Client: The site on this target, a HicB-like antitoxin domain-containing protein from Clostridia, mixes aromatic and aliphatic side chains with many acidic ones. How does a binder cover the greasy parts while leaving the charges with water or a partner?

The target sequence is: MLPQKDLETLSKLPPERLRMVLNFARANLINQKITRRYNVKLDWNEPTDEDGVAGYTVTVPSLPPVVTEGDTREEALENAREAIACYLEYLIITGQPVPESDTEGENMVEVII

The starting design, a two-helix minibinder of 63 residues, is: MSERERRRYNRRLVREFRRLVREIKEAMADEGSDGEDIIDLFKDLEKVLIKLFKQFAIMAALQ

Structure prediction before any mutation:
């Protein structure tokens, strides 16, 4: 049960922010970890400007907004794992469905949130 | 901003976002946590989220 002060604070929030707080609280209260696996696509790129650095770009077909980079394949995949985690957490706090795991793929990334 | 600087900035944003999520989870699990502190953490999280998605959009446009 929230104290009276906390209830007053929550009542002042914009509806979007309040929904985010309540959705995050609900997920945390069930105390479950969510595991997802997604196929990723790595593309090697040449520098894009005169002080640019060649490297990998990672995209995630099941999570179109997620795009990451890295100097090596290993670094790019690690960065992708972190960015996917952020995106899934964003979906949770905004009340959006978390896409199911991919079942197949040449390059799979596992994320636990 | 150079590509290397952008990558460093983006990694920092991702780490900060995840740190805030961990703090929120810990605060909600702690019986003594102040709800006003939790709300402040959500406000900070929202600010980082906006910055991070601007970076995702920039990177997508470069594709």
């Amino acid at each position: 049960m929230l104290p009276q002060k906390d209830l007053e604070t929550l009542s002042k929030l914009p509806p979007e922010r309040l929904r985010m707080v309540l959705n995050f609280a609900r997920a945390n209260l069930i105390n479950q970890k969510i595991t997802r696996r997604y196929n990723v696509k790595l593309d090697w790129n040449e520098p894009t400007d005169e002080d640019g650095v060649a490297g990998y770009t990672v995209t995630v077909p099941s999570l179109p907004p997620v795009v990451t980079e890295g100097d090596t394949r290993e670094e790019a995949l690690e960065n992708a794992r972190e960015a996917i985690a952020c995106y899934l957490e964003y979906l949770i706090i905004t009340g959006q469905p978390v896409p199911e795991s991919d079942t197949e793929g040449e390059n799979m990334v596992e994320v636990i949130i | 901003m150079s590509e290397r600087e952008r990558r460093r900035y983006n990694r920092r944003l991702v780490r900060e976002f995840r740190r805030l999520v961990r703090e929120i989870k810990e605060a909600m699990a702690d019986e003594g946590s102040d709800g006003e502190d939790i709300i402040d953490l959500f406000k900070d999280l929202e600010k980082v989220l906006i910055k991070l998605f601007k970076q995702f959009a920039i990177m997508a446009a470069l594709q």

Consultant: We can compare each mutant of the binder with the current lead, initially the starting design. All structures and outcomes here come from prediction, and none is measured.

Client: What about R18E/A60S? Binder R18 in helix 1 rests against target A85 and C86, and binder A60 in helix 2 grazes target V67.

Consultant: The mutant is inferior by the score. It has no reliable modelled pose, so contacts cannot explain the drop, and neither mutation can be singled out.

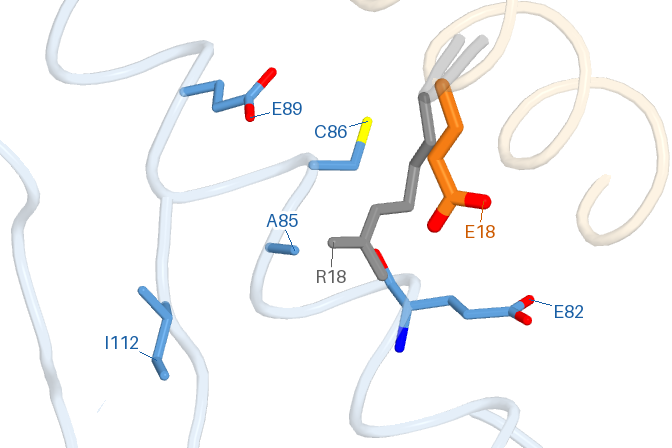
R18E near target E82, A85, C86 and E89, with the old side chain gray, the new one orange and target residues blue. The close-ups each come from a single predicted structure, whose polar contacts are dashed; a bond that most other predictions lack is treated as absent in the text.

Client: And K25R/M28G? Both helix 1 residues lie against target F24, and M28 also meets target A25.

Consultant: The predicted effect is neutral. Arginine keeps the F24 contact and hydrogen-bonds to target N28, while glycine holds nothing steadily. A gain may offset a loss, or both may matter little.

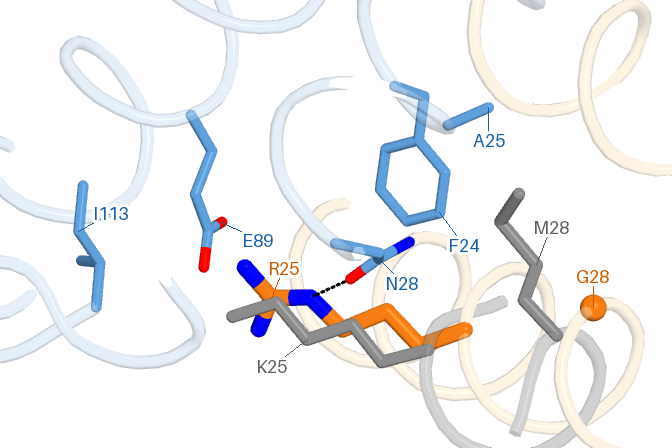
K25R/M28G beside target F24, A25 and N28.

Client: How does R7E/I39V fare? R7 in helix 1 forms salt bridges with target E69 and D71, while I39 in helix 2 touches target T9, L10 and L13.

Consultant: It ties with the current lead. Glutamate puts a like charge near target E69, and the smaller valine reaches target T9 and L13 but not L10. Those salt bridges appear dispensable here.

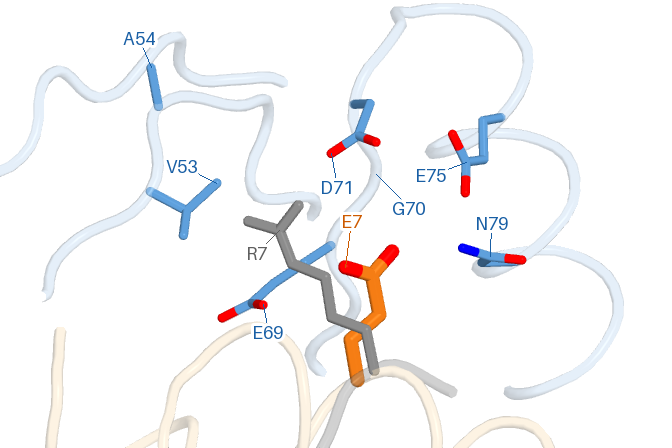
R7E with target E69, D71 and E75.

Client: In I24K/E46W, the helix 1 isoleucine leans on target F24, and the helix 2 glutamate pairs with target R17. What follows?

Consultant: The score is essentially unchanged. Lysine still meets target F24, and tryptophan lies against target R17 and M20. Its broad ring may make up for the missing salt bridge.

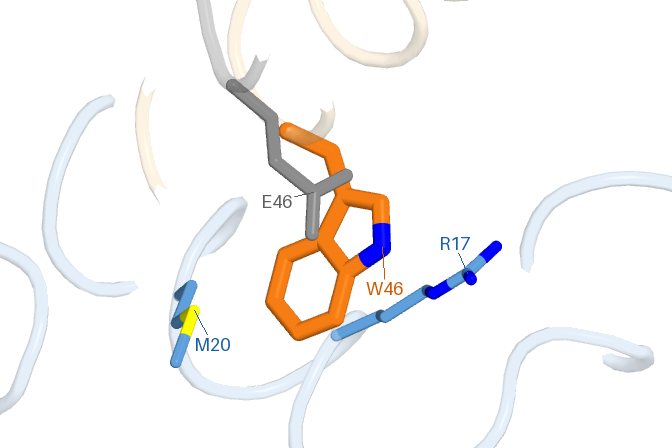
E46W next to target R17 and M20.

Client: What of E3D/F42W? E3 in helix 1 hydrogen-bonds to target T48 and the backbone of T48 and V53. F42 in helix 2 sits on target V21 and F24.

Consultant: This mutant scores level with the current lead. Aspartate keeps a hydrogen bond to target T48 but loses the backbone bonds, and tryptophan adds target M20 and I93. Wider contact brings no net predicted benefit in this pairing.

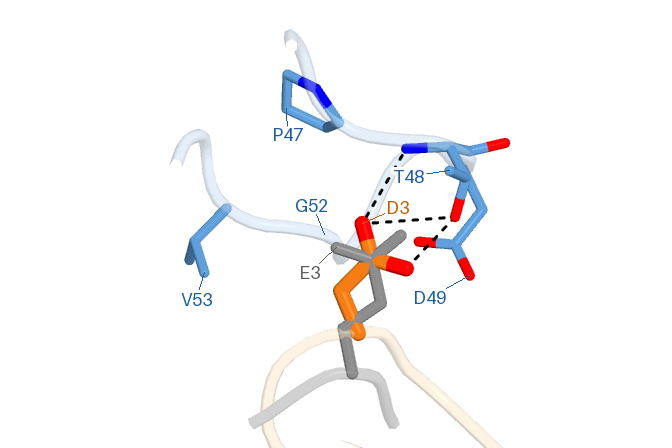
E3D among target T48, D49, G52 and V53.

Client: And D34S/F42Y? The binder's loop residue D34 bridges to target K5 but sits near the like charge of target D6, and F42 again starts on target V21 and F24.

Consultant: Its predicted effect is negligible. Serine only brushes target D6, while tyrosine keeps the ring's contacts and adds target M20. Removing an attraction and a repulsion together may even out.

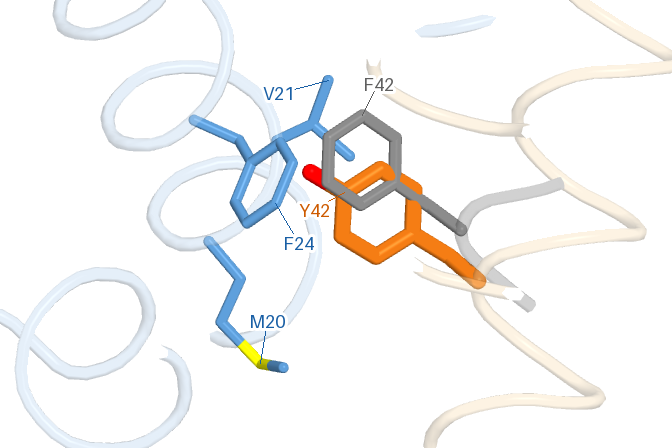
F42Y with target M20, V21 and F24.

Client: I39L/L52F changes helix 2, where I39 meets target T9, L10 and L13, and L52 meets target C86. What happens?

Consultant: The score stays about where it is. Leucine touches target T9 and V21, and phenylalanine remains on target C86. One set of nonpolar contacts seems to substitute for another.

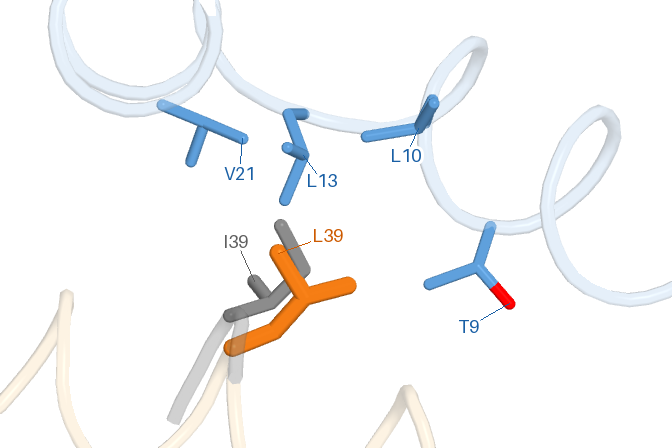
I39L amid target T9, L10, L13 and V21.

Client: What about S2T/F42S? S2, near the binder's N terminus, grazes target D51, and F42 covers target V21 and F24.

Consultant: Neither superior nor inferior by the score. Both new residues lack a stable target contact, which suggests that this design can manage without a ring at 42.

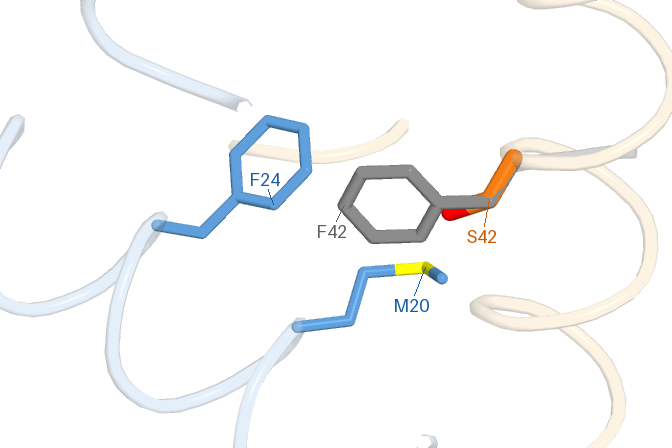
F42S near target M20 and F24, with the old binder overlaid on the new pose.

Client: And F17D/L45P? F17 in helix 1 contacts target C86, and L45 in helix 2 just reaches target I93.

Consultant: The predicted effect is strongly negative, and no dependable pose emerges. Aspartate may be costly to bury, and proline, lacking a backbone NH, may disrupt helix 2. Either or both could be responsible.

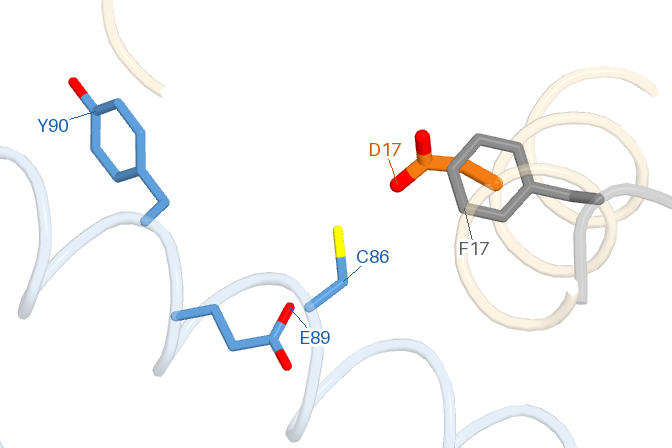
F17D with target C86, E89 and Y90.

Client: How about R11K/F53G? R11 in helix 1 lies against target N79, and F53 in helix 2 against target Y87 and Y90.

Consultant: This mutant is far superior by the score and becomes the current lead. Lysine only skims target N79, and glycine target Y90, so the local contacts do not explain it. Elsewhere, binder R15 gains a salt bridge to target E82, binder F17 reaches target I93 and binder E46 meets target M20, though some other contacts lapse. Removing a bulky ring may let the helices settle differently, but neither mutation is tested alone.

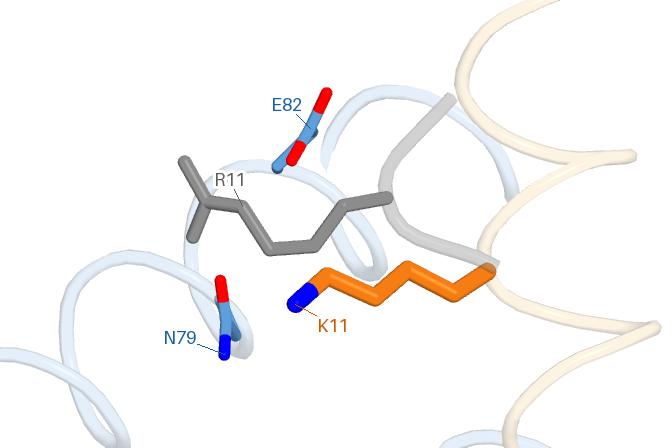
R11K beside target N79 and E82.

Client: With R11K/F53G carried forward, what does R15N/F56G do? R15 in helix 1 pairs with target E82, and F56 in helix 2 nestles against target P65, Y87 and Y90.

Consultant: By the score it is far inferior. Neither replacement holds a steady contact, and binder E46 and L49 both lose target M20. The missing aromatic packing is a plausible cause, although the lost salt bridge or glycine's flexibility could contribute.

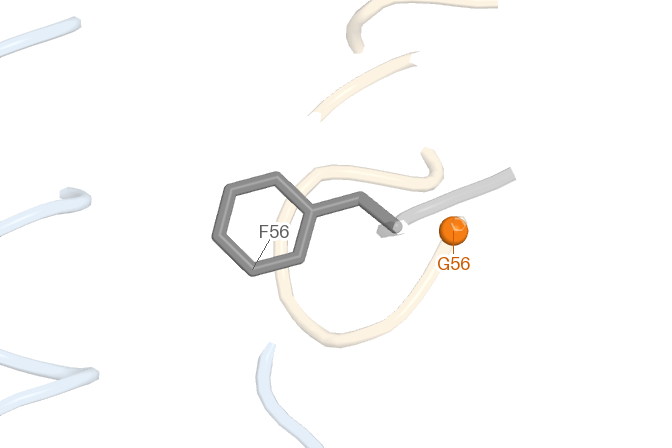
F56G with the old binder overlaid on the new pose and no target residue near enough to draw.

Client: And F56K/A60M? F56 starts on that same proline and tyrosine patch, and A60 now rests on target P65.

Consultant: Here the predicted effect is negative. Lysine finds no lasting partner, and methionine hardly reaches target P65. Both mutants that replace F56 fall behind, suggesting that the patch favors the ring, though each carries a second mutation.

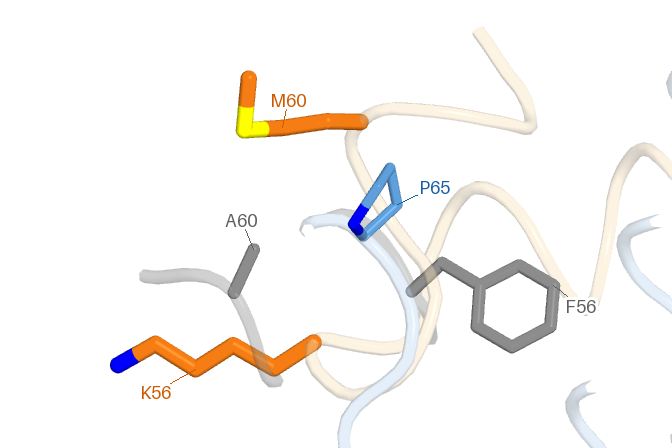
F56K/A60M near target P65, with the old binder overlaid on the new pose.

Client: What about R18Q/E46Q? In the current lead, R18 touches target A85 and C86 and bridges to target E89. E46 bridges to target R17 and touches target M20.

Consultant: The two designs score alike. Binder Q18 merely grazes target E82, while binder Q46 hydrogen-bonds to target R17 and keeps its packing. A neutral polar group seems adequate at 46.

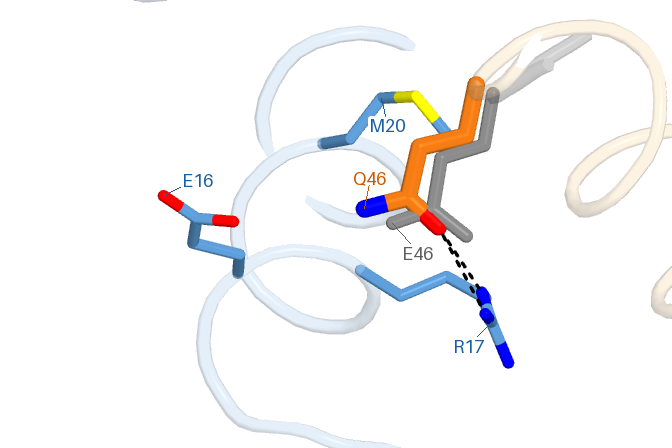
E46Q with target E16, R17 and M20.

Client: And L45I/E46Q? L45 lightly touches target M20, F24 and I93, and E46 again starts against target R17 and M20.

Consultant: No appreciable change is predicted. Isoleucine skims only target I93, and this time glutamine has no stable contact. The link from 46 to target R17 therefore looks optional.

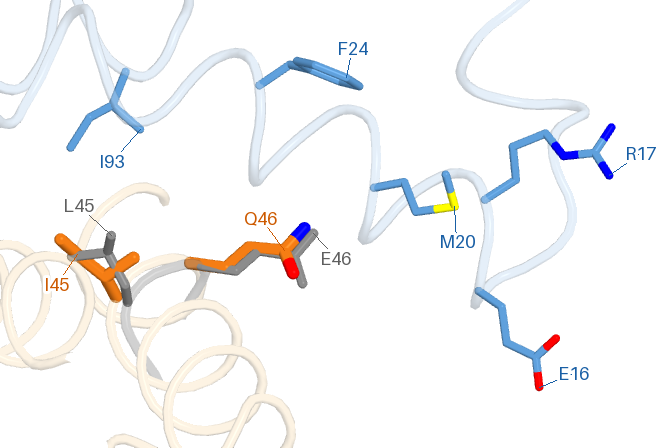
L45I/E46Q near target R17, M20, F24 and I93.

Client: How does F42P/L52F compare? F42 now covers target M20, V21 and F24, and L52 sits on target C86.

Consultant: It has a large negative predicted effect, with no trustworthy pose. Serine at 42 and phenylalanine at 52 are each tolerated in mutants of the starting design, so proline distorting helix 2 is a likelier cause than simply losing the ring.

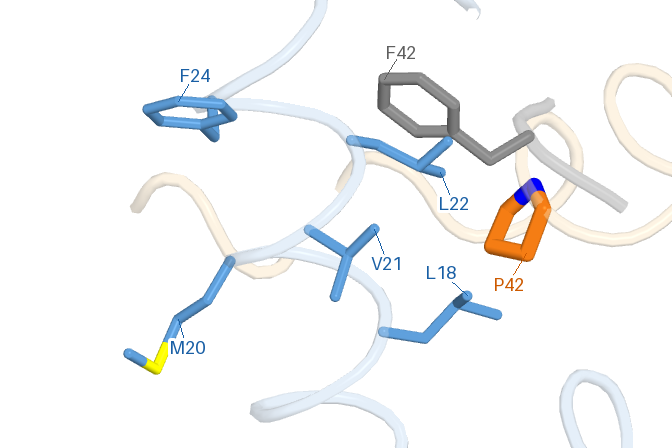
F42P beside target M20, V21 and F24.

Client: What of R4V/R18E? R4 in helix 1 touches target V53, and R18 contacts target A85, C86 and E89.

Consultant: It is on a par with the current lead by the score. Valine makes no steady contact, and glutamate sits near the like charge of target E82. Since R18E is tolerated here, the drop with R18E/A60S may reflect A60S or the different background.

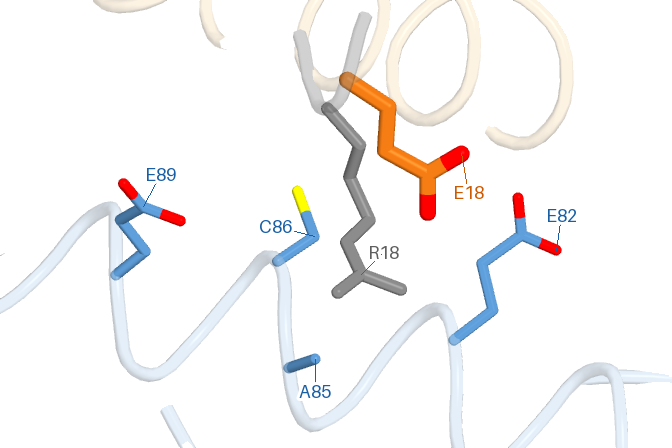
R18E with target E82, A85, C86 and E89.

Client: And K11M/I39L? K11 only brushes target N79, and I39 now lies against target L13.

Consultant: The predicted effect is positive, and this mutant becomes the current lead. Methionine lies along target N79 and E82, and leucine against target T9 and L10. Binder R8 also gains a salt bridge to target E69, and binder R15 a hydrogen bond to target N79. Methionine's flexible, uncharged chain may suit the methylene groups of those polar target residues. The earlier tie for I39L/L52F points toward K11M, but the background differs, so the credit stays shared.

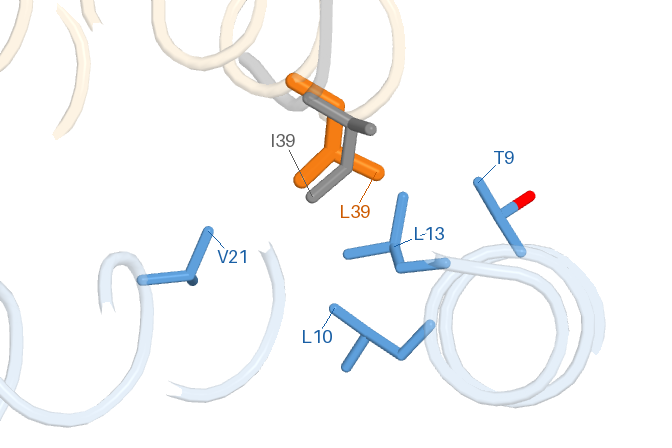
I39L with target T9, L10, L13 and V21.

Client: With K11M/I39L added, what about R4V/L39F? R4 now touches target D51 and V53 and bridges to target E69 and D71. L39 rests on target T9 and L10.

Consultant: The score hardly moves. Valine retains only target D51, while phenylalanine keeps target T9 and L10 and adds D6. Either the extra packing compensates, or those salt bridges contribute little.

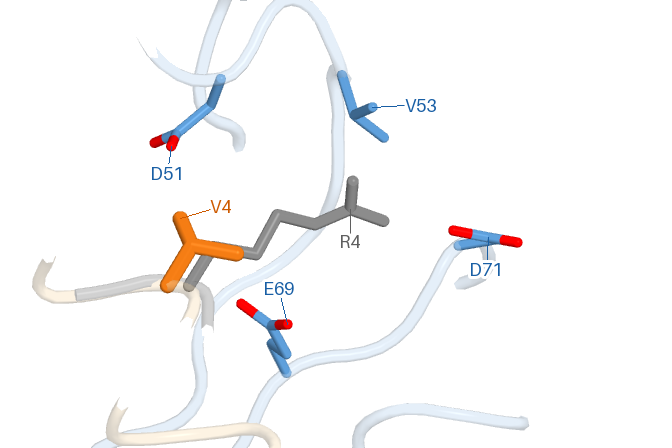
R4V among target D51, V53, E69 and D71.

Client: Which design ranks highest overall?

Consultant: The one carrying R11M/I39L/F53G relative to the start. It is far superior to the start by the score, with a confidently predicted interface.

Its sequence is: MSERERRRYNMRLVREFRRLVREIKEAMADEGSDGEDILDLFKDLEKVLIKLGKQFAIMAALQ

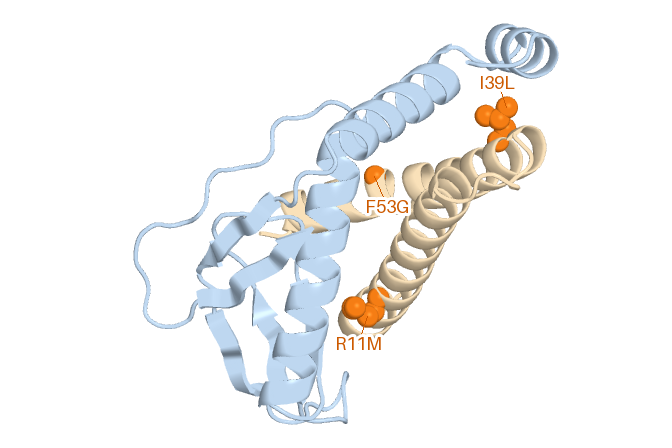
The whole final complex, with the target pale blue, the binder pale orange and side chains that differ from the start as orange spheres.

Client: So what does this target want from a binder?

Consultant: The predictions favor two intact helices presenting a broad nonpolar face. An aromatic ring at binder 56, against target P65, Y87 and Y90, has the most consistent support. In the model, binder F17 and L49 cover the area around target Y90 and I93, while binder V21, I24, M28, F42 and L45 gather around target F24, though several of these tolerate replacement. The favored combination has glycine at 53, methionine at 11 and leucine at 39, each introduced alongside another mutation, and 39 accepts other nonpolar side chains too.

Binder arginines at 4, 7, 8, 15 and 18 complement the target's acidic residues, but the salt bridges from 4, 7 and 18, like that from binder E46, can be given up at little predicted cost. The predictions disfavor mutants that put proline inside helix 2, pair it with a charge at 17, or strip the ring from 56.